Target, DUF4186 domain-containing protein: MTADDEQQWIAETLTRLQHSAFRAKFVLTDKDRAYARVKGKATIDRHAHEMLRERVGAAEPKNDGKQTPWRGHPVFTSQHATATCCRGCIEKWHHIPKGRELTEAEVNRLADLVMAWIERDLINHPAR

Starting nanobody, numbered sequentially along its chain: EVQLVESGGGLVQAGGSLRLSCVASGITLSSNAMAWYRQPPGNERDWVATIKKSNIQYADSVKGRFTVSRDNAKNTLYLQMNSLEPEDTATYYCWDVWGDIWGQGTLVTVSS

Predicted structure:
Amino acid sequence: MTADDEQQWIAETLTRLQHSAFRAKFVLTDKDRAYARVKGKATIDRHAHEMLRERVGAAEPKNDGKQTPWRGHPVFTSQHATATCCRGCIEKWHHIPKGRELTEAEVNRLADLVMAWIERDLINHPAR
Amino acid sequence: EVQLVESGGGLVQAGGSLRLSCVASGITLSSNAMAWYRQPPGNERDWVATIKKSNIQYADSVKGRFTVSRDNAKNTLYLQMNSLEPEDTATYYCWDVWGDIWGQGTLVTVSS
Repeated sequence: MTADDEQQWIAETLTRLQHSAFRAKFVLTDKDRAYARVKGKATIDRHAHEMLRERVGAAEPKNDGKQTPWRGHPVFTSQHATATCCRGCIEKWHHIPKGRELTEAEVNRLADLVMAWIERDLINHPAR
Repeated sequence: EVQLVESGGGLVQAGGSLRLSCVASGITLSSNAMAWYRQPPGNERDWVATIKKSNIQYADSVKGRFTVSRDNAKNTLYLQMNSLEPEDTATYYCWDVWGDIWGQGTLVTVSS
């Protein structure tokens, strides 16, 4: 996937997610925005990759549909907003089969979507 | 220390053009999400435009008149403003989205 193809996929996916009342309701808290800004883009991107690998990357992740916390990190909120929060959601919205381990390319693609959602939230909510 | 310094503001007649610059130090502008905002006198800041990588978005009120560009070699963000109207009168700021860093602003006054 080229960089232009990925950016188009991200834009189209975020648009589809806005049509879901459930997904469209998510917004970062002020605390999560402050954390994201203090840590910076590179650190939050690393966290997104780690959390996707650790929580949803396995062929059979633990916690059957509850792989991602609701709160406690801007990545968690973004995962719920982007339907990257569990393997069922990932299969339904992003067409990646459950029942097998996510590939590194799939983790990277989902992480980029998670990061794009966070960035959009930060753009729409300046701290001052 | 990250700094953003805007310049290029001034007095211009309606229908005129200005080009604003935002010079960054302490960060590299190439892949960073950056934005232009403006604050009309006595009003809240309004979003003008956002640039991230190859994606540029504009507020409806400026679409077709304003153009954002970036010169990575000079670490500089530009706002080309054409067909200026008195309603464009404001202090214009550039903004580093992730760092939440604002410049000092540059005043644009559009006279009728």

All structures and binding outcomes below come from computation, and none has been measured in the laboratory.

## Mutant 1

The nanobody receives A33→L + Q57→E. Its A33, in CDR1, lies against target E119, while Q57, in CDR2, has no lasting contact. Predicted affinity rises sharply, and this mutant becomes the working design.

L33 reaches target I123 as well as E119, and E57 forms a salt bridge with target R120. Binder W47 also meets I123, N55 meets target Q7, and K52 comes near the like-charged target K41. Fuller hydrophobic cover of I123 and the new charge pair may both help.

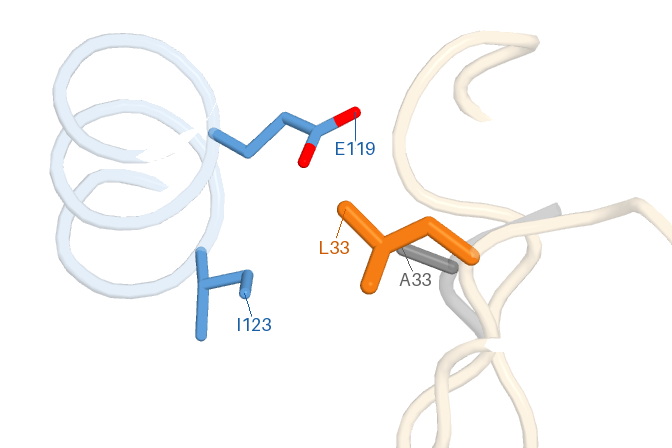
A33→L beside target E119 and I123, with the old side chain gray, the new one orange and target residues blue. Only one of the repeated predictions is pictured each time, with dashes for its possible hydrogen bonds; the text counts only contacts that most of the models share.

## Mutant 2

In N55→D + W98→L, binder N55 in CDR2 starts out touching target Q7. W98, in CDR3, lies against target A36, G40, K41, I44, M115, I118, E119 and L122 and hydrogen-bonds to E119. The mutant is predicted to bind far worse.

No reliable binding arrangement emerges. Leucine probably cannot fill the space between helices that the indole ring occupies, and its side chain offers no hydrogen bond, although D55 may also contribute.

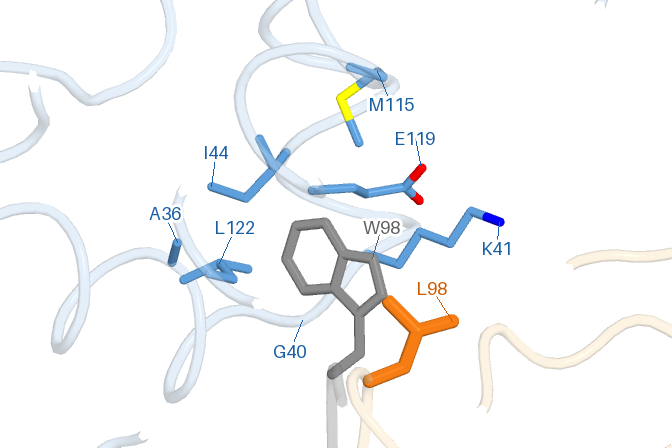
W98→L, overlaid on the earlier design's pose, with target A36, G40, K41, I44, M115, E119 and L122.

## Mutant 3

L33→Y + W98→Y puts tyrosine in place of both the binder's leucine on target E119 and I123 and its tryptophan between the target helices. Predicted affinity falls steeply.

The model again cannot place the nanobody with confidence. An aromatic ring alone may not substitute for the indole's shape and hydrogen bond, but the effect of Y33 cannot be separated.

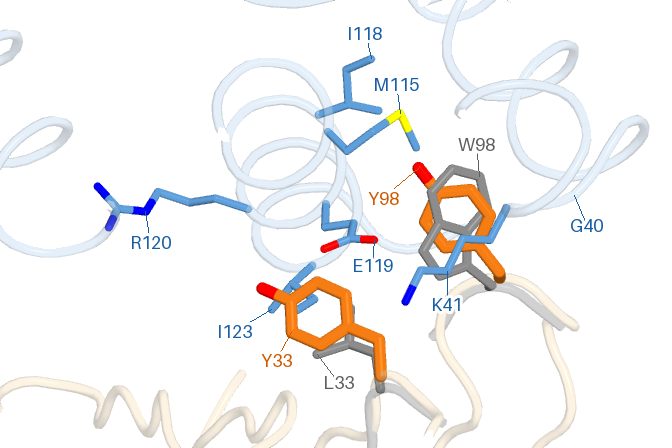
W98→Y + L33→Y with target G40, K41, M115, I118, E119, R120 and I123.

## Mutant 4

L33→Y + T50→N changes two binder residues that touch target I123, with T50 approaching from CDR2. This combination is predicted to bind much worse.

Both new residues keep the same partners, but binder V97 loses its backbone hydrogen bond to target R37, while W95 gains target L122 and D100 gains target A127. A bulky ring or a polar amide beside I123 may shift how CDR3 sits.

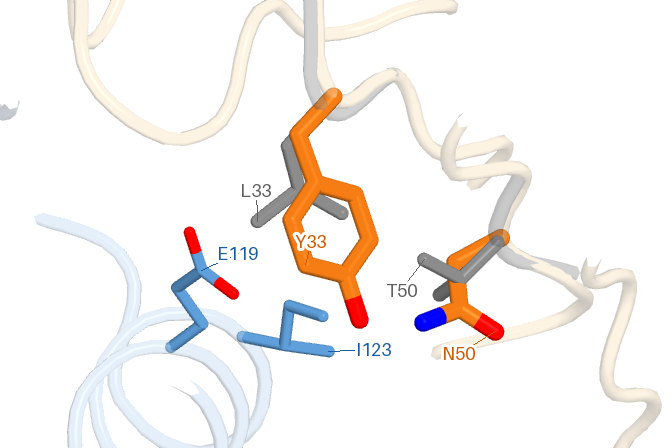
L33→Y + T50→N beside target E119 and I123.

## Mutant 5

The replacements E57→W + W98→L involve the binder's salt bridge to target R120 and its broad contact between the helices. A large fall in predicted affinity follows.

The complex has no dependable modeled structure. L98 has now given this result with two different partner replacements, which points to the missing tryptophan as the likely cause.

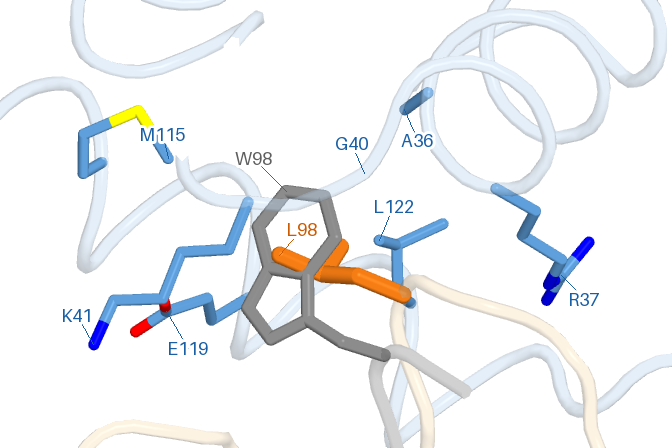
W98→L with target A36, R37, G40, K41, M115, E119 and L122.

## Mutant 6

With L33→N + N55→Y, the binder changes where it meets target E119 and I123, and where it meets target Q7. It is predicted to bind far worse.

N33 hydrogen-bonds to E119 but no longer reaches I123, and binder V97 loses target L122. Y55 still touches Q7. The added hydrogen bond apparently does not make up for the lost hydrophobic contact, though Y55 may carry its own cost.

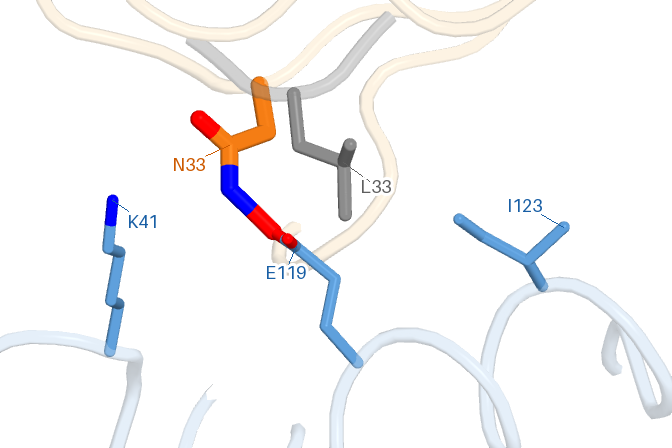
L33→N with target K41, E119 and I123.

## Mutant 7

K52→G + S54→N alters CDR2. Binder K52 forms a salt bridge with target E119 but also sits near the positive target K41, and S54 only grazes target D4. Predicted affinity rises, and both replacements join the working design.

G52 makes no persistent contact, while N54 rests against target Q7. Relief of charge repulsion, the new Q7 contact, or both may outweigh the lost salt bridge.

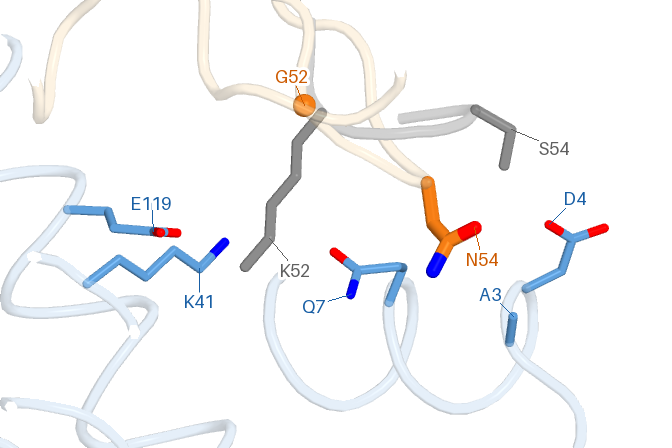
K52→G + S54→N with target A3, D4, Q7, K41 and E119.

## Mutant 8

L33→R + N55→R introduces arginines where the binder touches target E119 and I123, and target Q7. The result is predicted to bind much worse.

R33 gains a salt bridge to E119 but gives up I123, and R55 only brushes target Q7 and A11. As with asparagine at 33, a polar bond to E119 seems a poor exchange for covering I123, although the weaker contact at 55 may also matter.

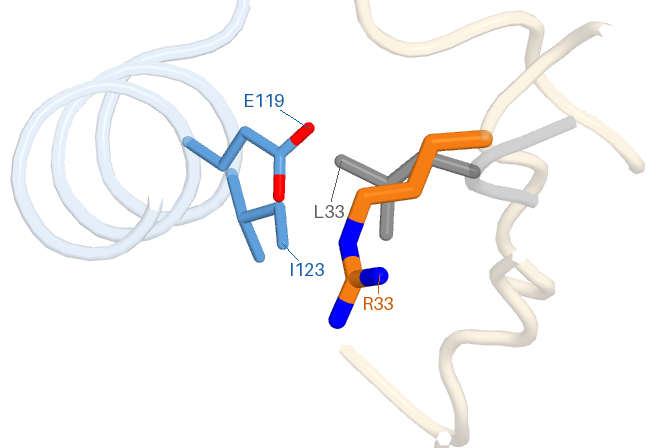
L33→R beside target E119 and I123.

## Mutant 9

T28→I + S30→A + K53→R replaces two binder residues in CDR1 and one in CDR2, none in steady contact with the target. Predicted affinity is essentially unchanged, and the working design stays as it is.

The new residues also stay clear of the target, which probably explains the tolerance.

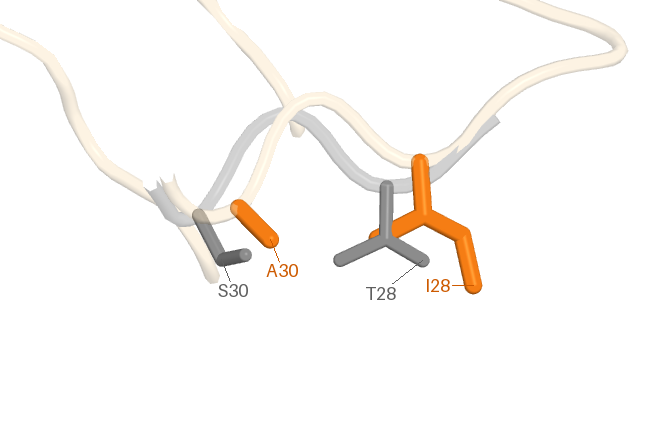
T28→I + S30→A, with no target residue near enough to draw.

## Mutant 10

In N32→R + E57→N, binder N32 in CDR1 has no regular target partner, whereas E57 pairs with target R120. The mutant is predicted to bind about as well as the working design and is not adopted.

Neither new residue holds a target contact. The R120 salt bridge therefore appears dispensable here, unless R32 indirectly offsets its loss.

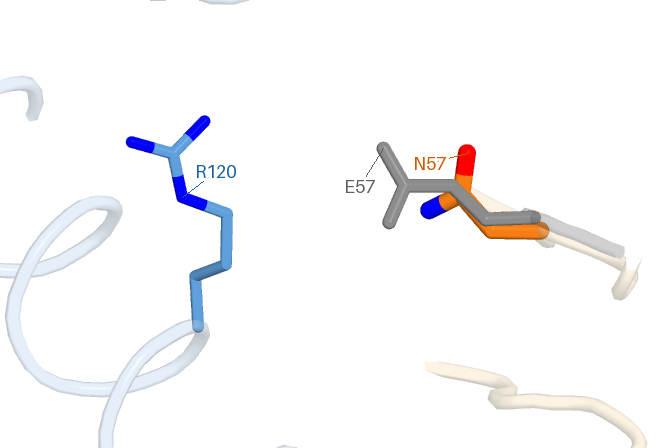
E57→N beside target R120.

## Mutant 11

N54→S + E57→V changes the binder's CDR2 residues facing target Q7 and R120. Predicted affinity falls by a wide margin.

S54 makes only glancing contact with target A3, D4 and Q7, V57 has no stable partner, and binder W47 loses target I123. Since mutant 10 tolerates losing the salt bridge, the weaker Q7 contact or an effect specific to valine is the likelier explanation.

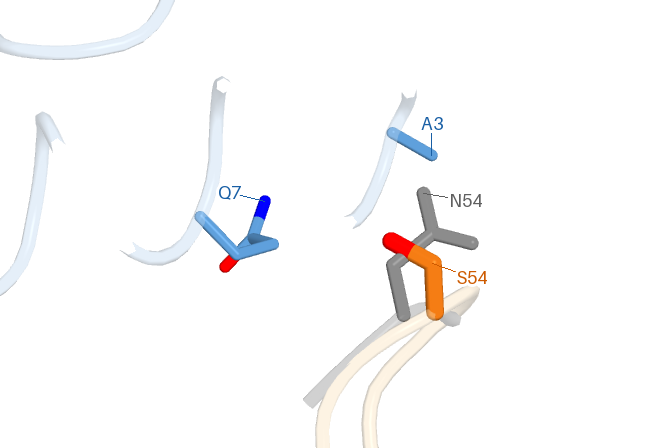
N54→S beside target A3 and Q7.

## Mutant 12

L33→I + E57→N swaps the binder's leucine on target E119 and I123 for its isomer and replaces the partner of target R120. The pair is predicted to bind far worse.

I33 touches only E119, N57 makes no lasting contact, and binder W47 and T50 both lose I123. Because N57 is tolerated in mutant 10, isoleucine is the stronger suspect. Its branch close to the backbone may disturb the group of side chains around I123.

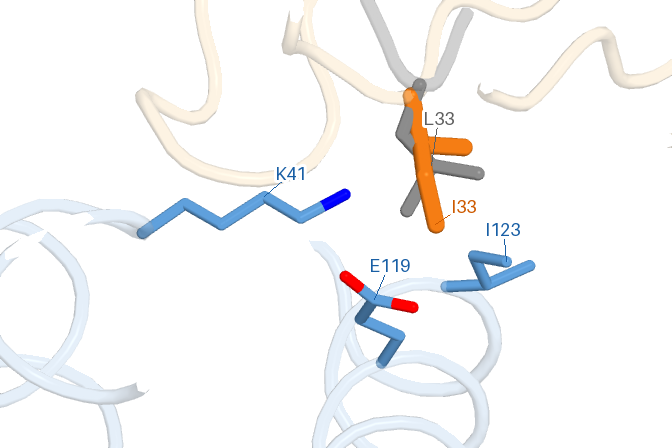
L33→I with target K41, E119 and I123.

## Mutant 13

L33→N + W95→M again changes the binder's contact with target E119 and I123, together with a CDR3 tryptophan lying against target I123 and P126. Predicted affinity falls.

N33 hydrogen-bonds to target K41 and E119, M95 scarcely reaches P126, and neither touches I123. Binder Y37 loses P126, and V97 loses target L122 and its backbone bond to target R37. Binder D100 gains a hydrogen bond to the backbone of target A127, but the new polar bonds seem insufficient to offset the lost packing.

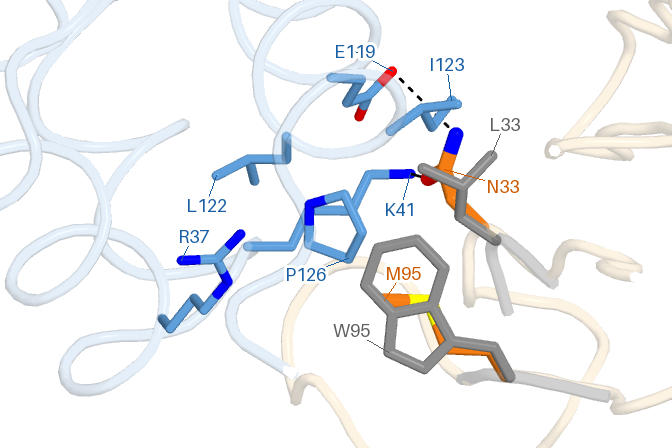
L33→N + W95→M with target R37, K41, E119, L122, I123 and P126.

## Mutant 14

S31→G + N32→R + G99→L replaces two binder residues in CDR1 and one in CDR3, all without sustained target contact. This mutant is predicted to bind better and becomes the working design.

The new residues make no steady contact either, but binder D100 gains a salt bridge with target R128. A change in loop shape could account for this, though the contacts do not show which replacement is responsible.

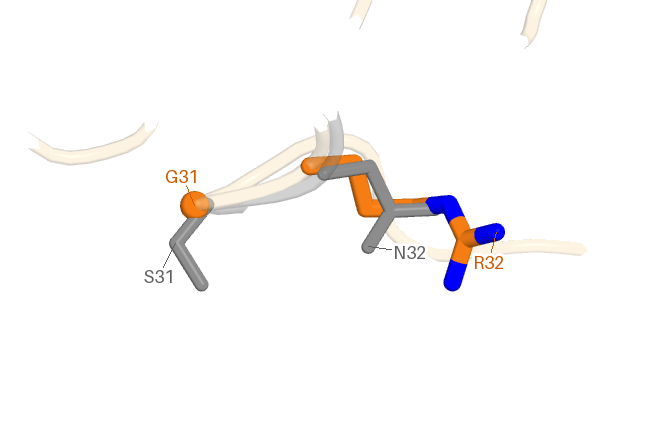
S31→G + N32→R, with no target residue close enough to show.

## Mutant 15

T50→A + W98→R changes the binder's threonine on target I123 and its tryptophan between the helices. Predicted affinity falls drastically.

As in every mutant lacking W98, the model finds no trustworthy placement. Arginine probably suits this largely hydrophobic site poorly and would bring positive charge near target K41. The smaller A50 may add to the loss.

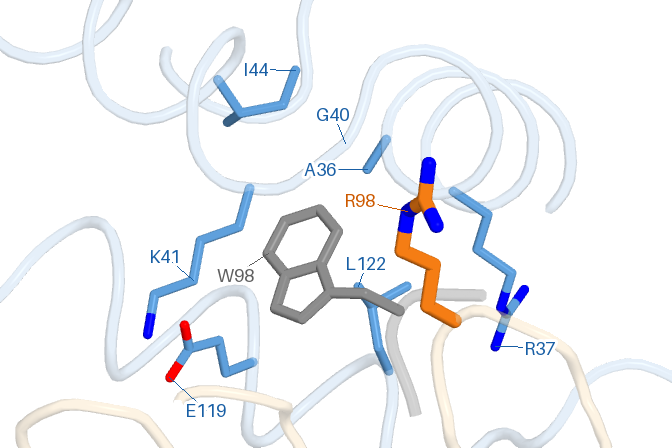
W98→R with target A36, R37, G40, K41, I44, E119 and L122.

## Mutant 16

In N54→L + D100→Q, binder N54 starts against target Q7. D100, in CDR3, touches target R37 and holds target R128 through a salt bridge and a backbone hydrogen bond. The mutant is predicted to bind worse.

L54 meets target A3 instead of Q7, and Q100 keeps only R37. Binder L33 and W95 lose target I123, and binder R45 loses its hydrogen bond to the R128 backbone, although W102 gains one to the backbone of target A127. Losing the charge pair or the Q7 contact may loosen the wider fit.

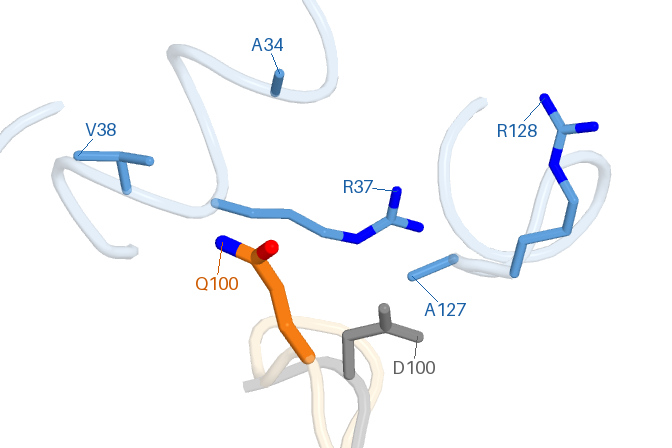
D100→Q with target A34, R37, V38, A127 and R128.

## What the predictions favor

The best design overall is mutant 14, which carries S31→G + N32→R + A33→L + K52→G + S54→N + Q57→E + G99→L. It is predicted to bind far better than the starting nanobody, with a confidently modeled interface.

Its sequence: EVQLVESGGGLVQAGGSLRLSCVASGITLSGRLMAWYRQPPGNERDWVATIGKNNIEYADSVKGRFTVSRDNAKNTLYLQMNSLEPEDTATYYCWDVWLDIWGQGTLVTVSS

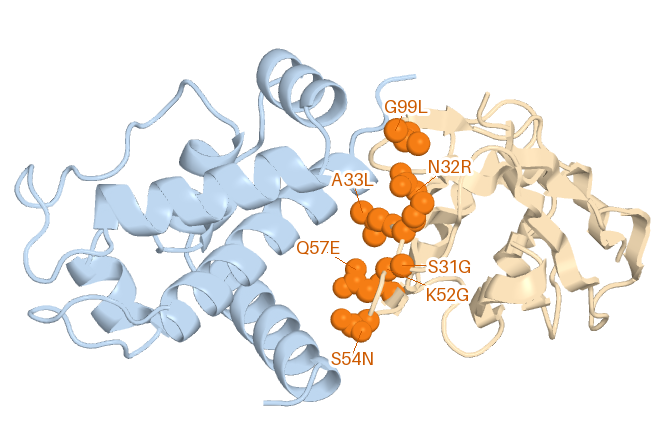
The final complex, with the target pale blue, the binder pale orange and side chains that differ from the start as orange spheres.

Every mutant combines replacements, so preferences at single positions are inferences. The predictions most clearly favor tryptophan at binder position 98, filling the site between target helices and hydrogen-bonding to E119. They also favor close, largely hydrophobic cover of target I123 by binder L33, W47, T50, W95 and V97. Binder Y37 and V97 add hydrogen bonds to the backbone of target I123 and to target R37, respectively, while binder Y37, W95 and W102 lie against target P126.

At the edges, the favored side chains are polar: asparagines at binder 54 and 55 against target Q7, and aspartate at 100 against target R128. Glutamate at binder 57 complements target R120 but appears optional, and glycine at 52 avoids placing a positive charge beside target K41.

The predictions argue against leucine, tyrosine or arginine at binder 98, and against tyrosine, asparagine, arginine or even isoleucine at 33. Above all, they favor keeping the tryptophan anchor and the fit around target I123 over trading them for extra polar bonds.